# Side-chain swaps in an antibody Fv against a penicillinase repressor

## The starting design

The starting design was an antibody Fv modelled against the penicillinase repressor from Amnibacterium, with both of its chains resting on a largely helical surface. Nobody measured binding here: every structure and outcome was a computational prediction.

Target sequence: MVGRRAHGQLKTTVLTLLREADAPVTARMLLERWPAGDPVPAFTTVITVLTRLQQAGAVERIEGQEARFALRHVAGGVAAESMLAALFESADRGAALMSFAEQLDPRDLDLLRRAVGGPTP

Starting design: VH: QVQLVQSGAEVKKPGASVKVSCKASGYTFTDHPMNWVRQAPRQGLEWMGMIFPSSGFARYAQKFKDRVTMTRDTSTSTVYMELSSLRSEDTAVYYCARGPSVDEDDITLDYWGQGTLVTVSS VL: DIVMTQTPLSLSVTPGQPASISCRSSESVEFDGEDTLLYWYLHKPGQPPQLLIYLASNRFSGVPDRFSGSGSGTDFTLKISRVEAEDVGVYYCMQAYTQPPTFGGGTKVEIK

Computed backbone of the complex, before any changes:
């Protein structure tokens, strides 16, 4: 009964914690700040999630005495980072993008079309 | 040559406390958390908790939360595990074991100390 | 807590013959459909435990290739293709997916 879809939640929680942080954080800090209502991952899992997010281009590693992690900056700043994080979480990226586009108000849809080179209405 | 060297065997009475040390060498002490695992006679392995030497932050298994304290001294590359209110069922061999670093992710409990026998008897 | 169940409890093996140890977790220990936070350890008499297999199937440095791990989700197997005298001890699986990390009850392997 309990234990629906936990693996997608680990990436989402890490990305949320990184977004909410004022500065780059260590893997240990992610474990310290883990939401009280969620099952706590083992430290090994936190490292694996960070590594996979880094390999996927969503997170950058900042070298130092203790390595720190932050969301990788993209054009459009924090908003773009949040949208990319949500897309990475999706089981079906094509469906997620289509649903997103379908729900945009016409003004924002026009902006998106211009950004990707589509015709304006 | 990672090496974890623990303090010697201890004999304690019920109600006492024990503090076991684990001195690390052969790697950057602050890069890896240190775990504590115990094995009672004729029993399996049981995780007790871990400490991050860089900060002193520790997490404990719920079973031990009220009785265990883990500390460290970075100047000597040593971690400590103190277990209080000892009972006869706390008789066990206590091991320190190195956790993963971000540089060697996915590999945990790769090196273990020699173990410390703690005997609790009336 | 994730319960790890090992079978059999003990094995008595003729030297040179294969051995197989099963480990089942009460919940999936697989991250992202690819990464399985499952580990195997050997506890020889008079020695601390030693790591054999990490992430379900990778041999740790210095571990002979007669040891292999397989499985995913909740069902895992450690195989020894030809058991040698030095392989005697108690084998443990461990999950490092959720806190607390938990060990199986152990499988004692001995030579008959």
């Amino acid at each position: 009964m309990v234990g629906r879809r936990a693996h997608g939640q680990l990436k989402t929680t890490v990305l949320t914690l990184l977004r909410e942080a004022d500065a780059p954080v260590t893997a240990r800090m992610l474990l310290e700040r883990w939401p009280a209502g969620d099952p706590v991952p083992a430290f090994t899992t936190v490292i694996t999630v960070l590594t996979r997010l880094q390999q996927a281009g969503a997170v950058e590693r900042i070298e130092g005495q203790e390595a720190r992690f932050a969301l990788r900056h993209v054009a459009g700043g924090v908003a773009a980072e949040s949208m990319l994080a949500a897309l990475f979480e999706s089981a079906d990226r094509g469906a997620a993008l289509m649903s997103f586009a379908e729900q945009l108000d016409p003004r924002d849809l026009d902006l998106l079309r211009r950004a990707v080179g589509g015709p304006t209405p | 040559q990672v090496q974890l060297v623990q303090s010697g065997a201890e004999v304690k009475k019920p109600g006492a406390s024990v503090k076991v040390s684990c001195k690390a060498s052969g790697y950057t002490f602050t890069d890896h958390p240190m775990n504590w695992v115990r094995q009672a006679p004729r029993q399996g392995l049981e995780w007790m908790g871990m400490i991050f030497p860089s900060s002193g932050f520790a997490r404990y298994a719920q079973k031990f939360k009220d009785r265990v304290t883990m500390t460290r001294d970075t100047s000597t590359s040593t971690v400590y595990m103190e277990l209080s209110s000892l009972r006869s069922e706390d008789t066990a061999v206590y091991y320190c074991a190195r956790g993963p670093s971000v540089d060697e992710d996915d590999i945990t409990l790769d090196y273990w100390g020699q173990g410390t026998l703690v005997t609790v008897s009336s | 807590d994730i319960v790890m169940t090992q079978t059999p409890l003990s094995l008595s093996v003729t030297p040179g013959q294969p051995a197989s140890i099963s480990c089942r977790s009460s919940e999936s220990v697989e991250f992202d459909g690819e990464d399985t936070l499952l580990y195997w350890y050997l506890h020889k008499p008079g020695q601390p435990p030693q790591l054999l297999i990490y992430l379900a199937s990778n041999r740790f440095s210095g571990v002979p290739d007669r040891f292999s791990g397989s499985g995913s989700g909740t069902d895992f197997t450690l195989k020894i293709s030809r058991v040698e005298a030095e392989d005697v001890g108690v084998y443990y699986c461990m999950q490092a997916y959720t806190q607390p990390p938990t060990f199986g009850g152990g499988t004692k392997v001995e030579i008959k």

Binder residues carry H: for the heavy chain or L: for the light chain, and target residues have no prefix. Numbering is sequential along each chain.

H:Pro33, H:Met50, H:Phe52 and H:Pro100 gathered around the target's Phe43. CDR-H2 lay against Arg28, Leu31 and Glu32, while CDR-H3 reached Ile47 and Thr48 and paired H:Asp103 with Arg61. CDR-L1 formed salt bridges to Lys11 and Arg52, and CDR-L3 made backbone hydrogen bonds to the loop containing Val40 and Ala42.

Each mutant was made from, and compared with, the best design so far, called the incumbent.

## L:phenylalanine 31 to aspartate

L:Phe31, in CDR-L1, nestled against Leu10, Lys11, Thr48 and Val49. Judging by the prediction, aspartate probably left the Fv binding less tightly, and the incumbent stayed. The mutant could not be placed reliably on the target. Presumably a short, charged side chain was a poor substitute for a ring covering nonpolar atoms.

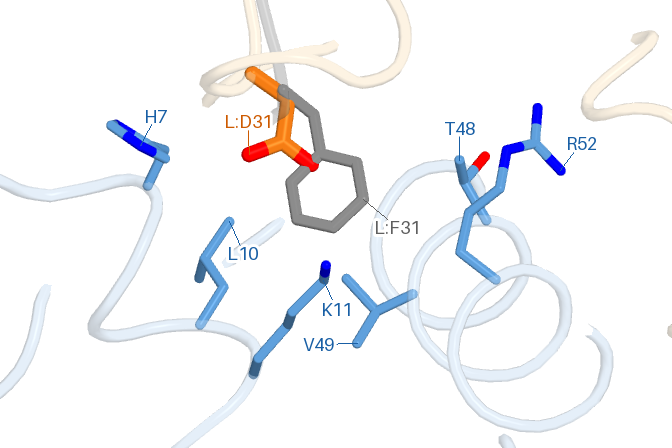
L:phenylalanine 31 (gray) to aspartate (orange), overlaid on the incumbent's pose, with target residues including Leu10, Lys11 and Val49 in blue. These views use one predicted model apiece and draw its polar contacts as dashes; some don't hold up in repeat predictions, and the text doesn't count them.

## L:glutamine 99 to threonine

L:Gln99, in CDR-L3, bonded backbone to backbone with Val40. Threonine here left predicted binding about as it was and was not kept. The backbone bond survived, and L:Thr99 also touched Val40 and hydrogen-bonded to the backbone of Pro41, while H:Asp105 lost Thr51. A contact made through the main chain plausibly tolerated a different side chain.

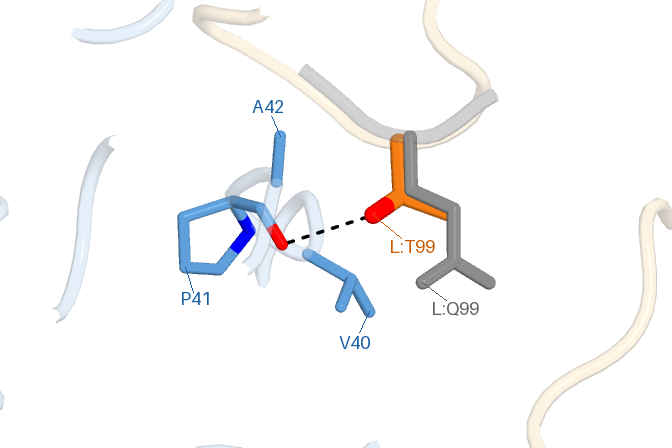
L:glutamine 99 to threonine, beside target Val40, Pro41 and Ala42.

## H:arginine 59 to lysine

H:Arg59, in CDR-H2, leaned on Leu31 and hydrogen-bonded to its backbone. Lysine, placed here, yielded a looser predicted binder and was dropped. No dependable pose emerged, so contacts could not explain the loss. Positive charge alone evidently did not reproduce what arginine offered.

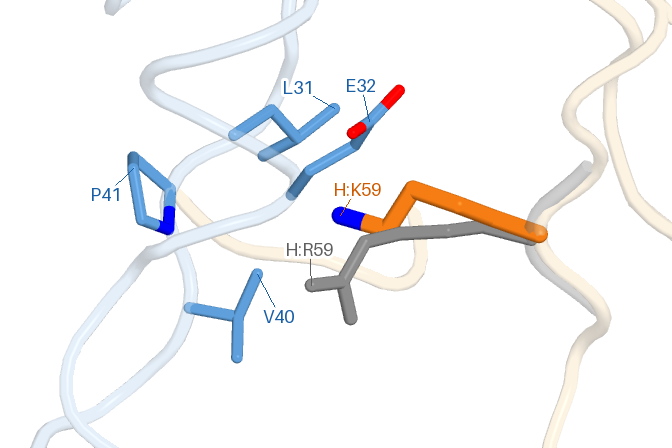
H:arginine 59 to lysine, overlaid on the incumbent's pose near target Leu31, Glu32 and Val40.

## L:threonine 98 to leucine

L:Thr98, in CDR-L3, only grazed Val40, Pro41 and Ala42. The leucine mutant looked like a far better binder in the prediction and became the incumbent.

L:Leu98 settled against Pro39. Its longer, nonpolar side chain likely reached a proline ring that threonine could not cover. The gain came despite lost contacts elsewhere, including the salt bridge from H:Asp106 to Arg52.

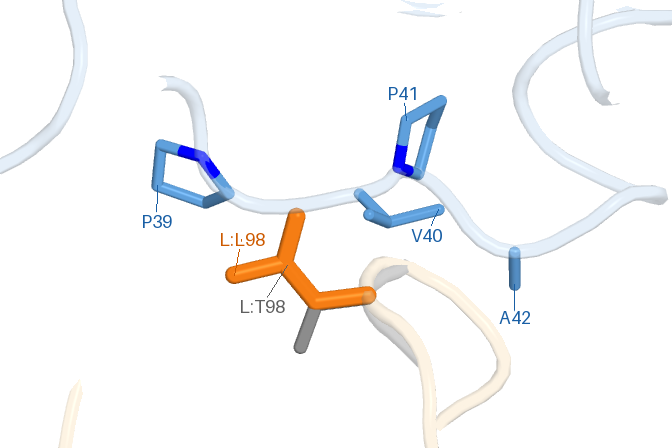
L:threonine 98 to leucine, along the target loop from Pro39 to Ala42.

## L:phenylalanine 31 to tyrosine

In the new incumbent, L:Phe31 touched Leu10, Lys11, Thr48, Val49 and Arg52. Tyrosine probably left the modelled Fv binding more tightly, and this swap was carried forward.

The ring now met His7, Val49 and Arg52, and H:Asp106 gained contact with Ile47. Unlike aspartate, tyrosine preserved the broad aromatic face, and its hydroxyl may have suited the polar edge of this patch.

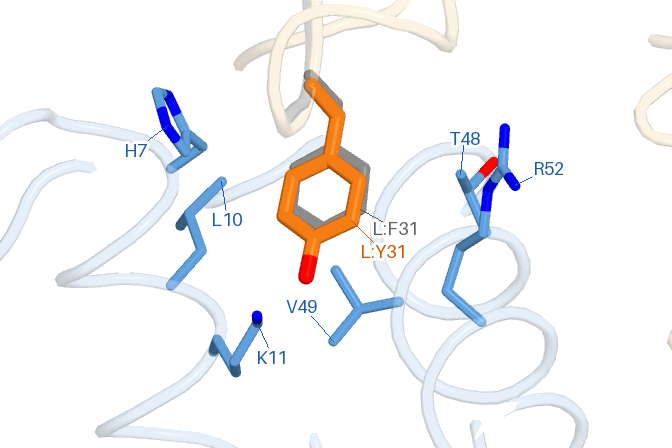
L:phenylalanine 31 to tyrosine, among target His7, Leu10, Val49 and Arg52.

## L:leucine 37 to threonine

L:Leu37, in CDR-L1, rested on Thr44. Threonine here weakened predicted binding, so leucine stayed. L:Thr37 merely brushed Thr45 and seemed too short to cover Thr44. A new hydrogen bond from L:Asp32 to His7 apparently did not compensate.

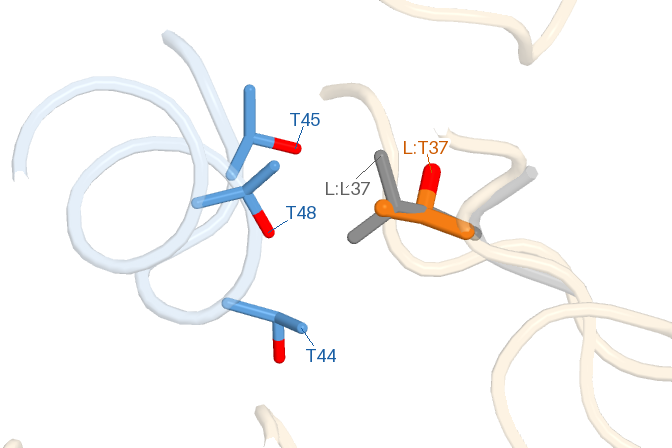
L:leucine 37 to threonine, near target Thr44, Thr45 and Thr48.

## H:serine 55 to methionine

H:Ser55, in CDR-H2, lay against Arg28 and hydrogen-bonded to it. Methionine at this position yielded a much looser predicted binder and was rejected.

H:Met55 still touched Arg28, but without the hydrogen bond, and across the interface L:Leu98 lost Pro39. The added bulk may have shifted how the whole Fv sat.

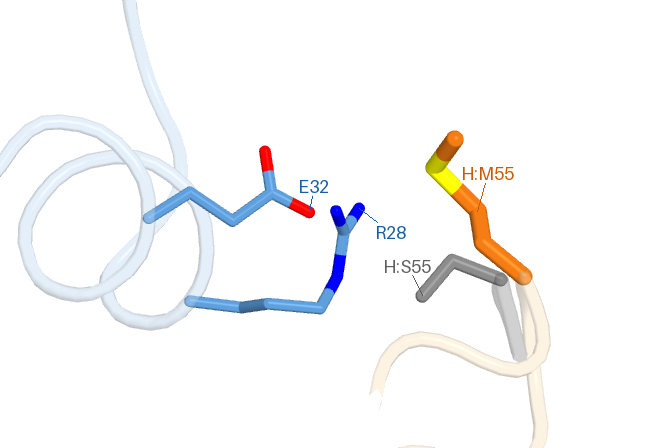
H:serine 55 to methionine, beside target Arg28 and Glu32.

## H:phenylalanine 52 to asparagine

H:Phe52, also in CDR-H2, spanned Arg28, Leu31 and Phe43. The asparagine mutant looked like a far worse binder by computation, and the incumbent stood. Its placement was too uncertain to assign contacts, but a small polar amide was unlikely to fill the largely hydrophobic space left by the ring.

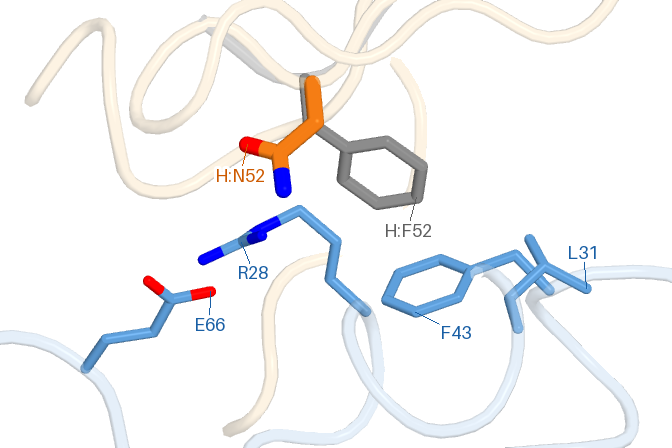
H:phenylalanine 52 to asparagine, overlaid on the incumbent's pose among target Arg28, Leu31 and Phe43.

## L:proline 101 to leucine

L:Pro101, in CDR-L3, had no consistent contact with the target. As modelled, leucine probably left the Fv binding more tightly, and the mutant became the incumbent.

L:Leu101 itself only skimmed Ala42. Elsewhere, L:Gln99 gained a hydrogen bond to the Pro41 backbone, H:Ser54 bonded to Arg28 and H:Arg59 reached Val40, while H:Met50 left Phe43 and H:Asp106 left Ile47. The benefit was likely indirect: proline restricts the backbone, and replacing it may have let the loop settle differently.

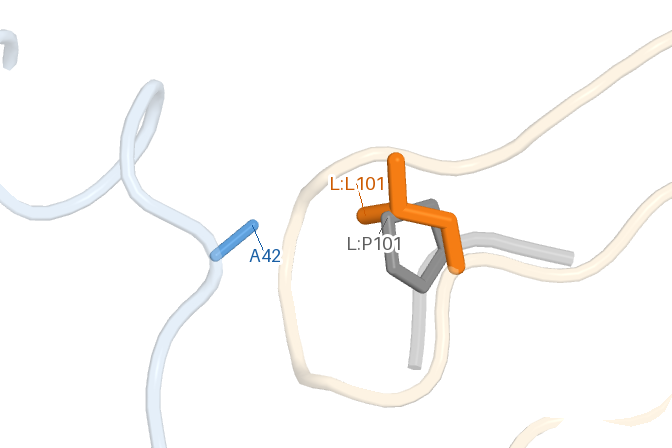
L:proline 101 to leucine, near target Ala42.

## H:valine 102 to leucine

H:Val102, in CDR-H3, touched Ile47 and bonded through its backbone to Arg61. Leucine here left expected binding essentially unchanged, so valine stayed. H:Leu102 kept Ile47 and reached Phe69 but lacked the bond to Arg61, perhaps an even trade.

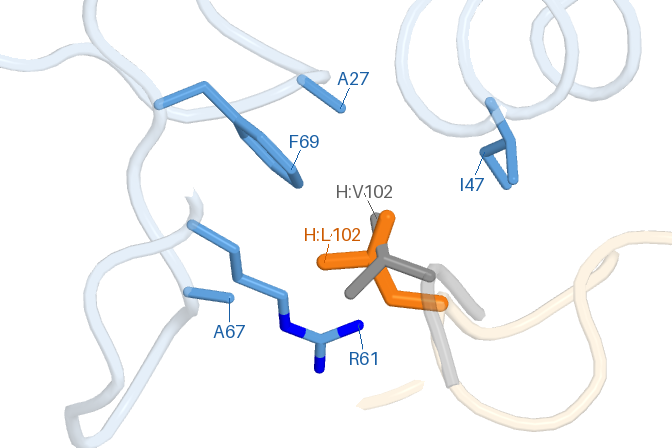
H:valine 102 to leucine, among target Ile47, Arg61 and Phe69.

## H:arginine 59 to methionine

H:Arg59 now bonded to the Leu31 backbone and lay against Val40. Methionine, put in its place, yielded a predicted binder roughly equivalent to the incumbent and was not adopted.

H:Met59 rested on Leu31, so nonpolar contact may have replaced the hydrogen bond. Charge seemed dispensable here, although lysine had been tried in an earlier design, which limited comparison between the two swaps.

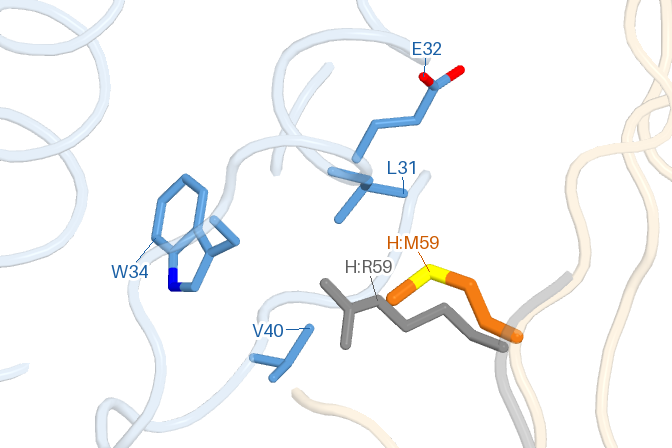
H:arginine 59 to methionine, near target Leu31, Trp34 and Val40.

## L:tyrosine 97 to threonine

L:Tyr97, in CDR-L3, pressed against Leu10 and Thr45, while its backbone bonded to Ala42 and Thr45. The threonine mutant looked like a far worse binder in the model and was discarded.

Those backbone bonds persisted, but the residue's packing vanished, and L:Tyr31 lost Arg52. The large ring therefore seemed to provide support that the main chain could not.

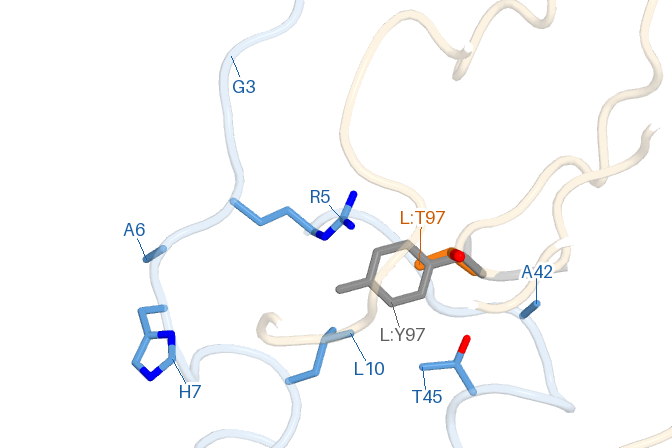
L:tyrosine 97 to threonine, among target His7, Leu10, Ala42 and Thr45.

## L:tyrosine 39 to asparagine

L:Tyr39, in CDR-L1, made only glancing contact with Thr44. Asparagine probably left the modelled Fv binding about as tightly, and the incumbent remained. L:Asn39 had no stable target contact, and L:Ala96 lost its hold on Thr44. This peripheral ring apparently contributed little.

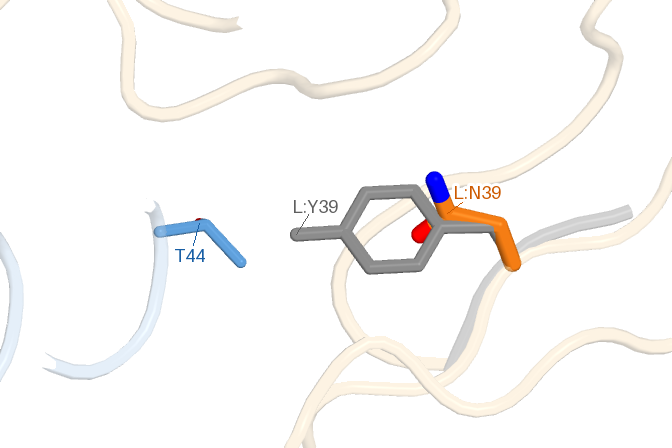
L:tyrosine 39 to asparagine, near target Thr44.

## H:serine 55 to alanine

H:Ser55 still touched Arg28, though the hydrogen bond now came from H:Ser54. Alanine here left predicted binding much as it was, and serine was retained. H:Ala55 kept the same contact. Set beside the methionine mutant, this suggested that small size mattered more than the hydroxyl, at least once a neighbour supplied the bond.

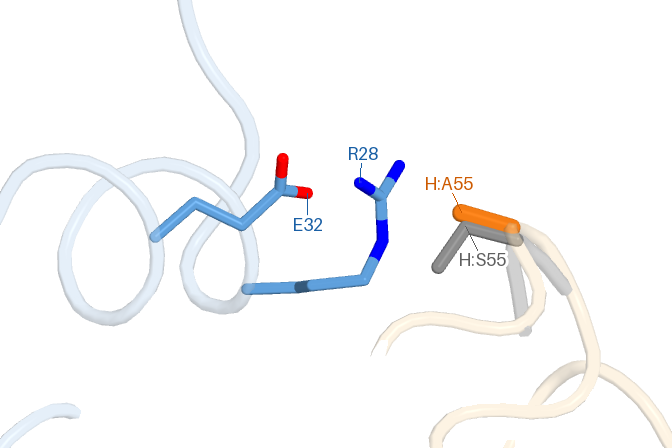
H:serine 55 to alanine, beside target Arg28 and Glu32.

## L:glutamate 27 to phenylalanine

L:Glu27, in CDR-L1, made no lasting contact with the target. Phenylalanine, introduced here, yielded a predicted binder on a par with the incumbent and was not kept. The ring reached Val2 and Gly3, but contact with a possibly mobile chain end may have been worth little.

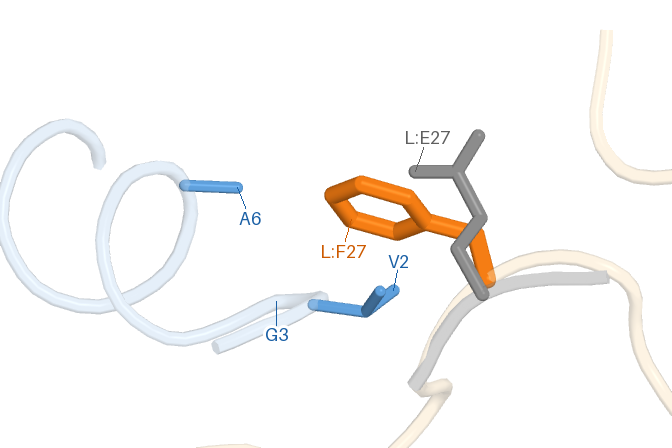
L:glutamate 27 to phenylalanine, near target Val2, Gly3 and Ala6.

## The resulting design

Best design of the series: VH: QVQLVQSGAEVKKPGASVKVSCKASGYTFTDHPMNWVRQAPRQGLEWMGMIFPSSGFARYAQKFKDRVTMTRDTSTSTVYMELSSLRSEDTAVYYCARGPSVDEDDITLDYWGQGTLVTVSS VL: DIVMTQTPLSLSVTPGQPASISCRSSESVEYDGEDTLLYWYLHKPGQPPQLLIYLASNRFSGVPDRFSGSGSGTDFTLKISRVEAEDVGVYYCMQAYLQPLTFGGGTKVEIK

It carried L:threonine 98 to leucine, L:phenylalanine 31 to tyrosine and L:proline 101 to leucine. It was predicted to bind far better than the start, with a confidently modelled interface.

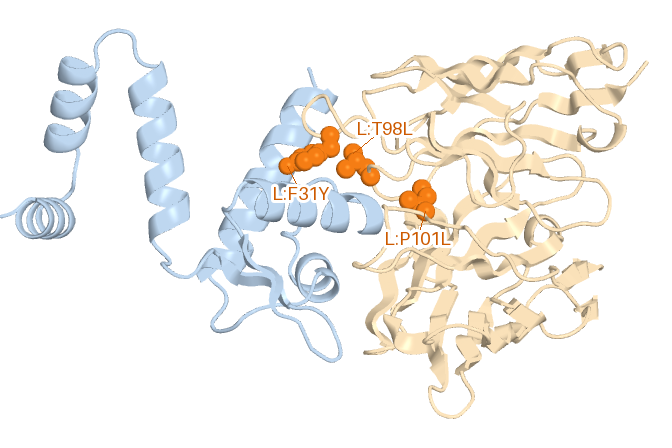
The whole final complex, with the target pale blue, the binder pale orange, and L:Tyr31, L:Leu98 and L:Leu101 as orange spheres.

## What this target wants from a binder

The predictions favored aromatic rings where the target's helices offered broad contact: H:Phe52 against Arg28, Leu31 and Phe43, L:Tyr97 against Leu10 and Thr45, and L:Tyr31 against His7, Val49 and Arg52. They favored leucine at L:98 to reach Pro39, at L:37 to cover Thr44, and at L:101, probably for loop shape. H:55 suited a small residue, and H:59 accepted arginine or methionine. The salt bridges from H:Asp103 to Arg61 and L:Asp35 to Arg52 appeared in both the starting and final designs, but were never tested directly.

The predictions argued against small polar replacements at H:52, L:31, L:37 and L:97, against bulk at H:55, and against lysine at H:59. Extra nonpolar contact with Phe69 or the target's amino terminus brought no clear gain.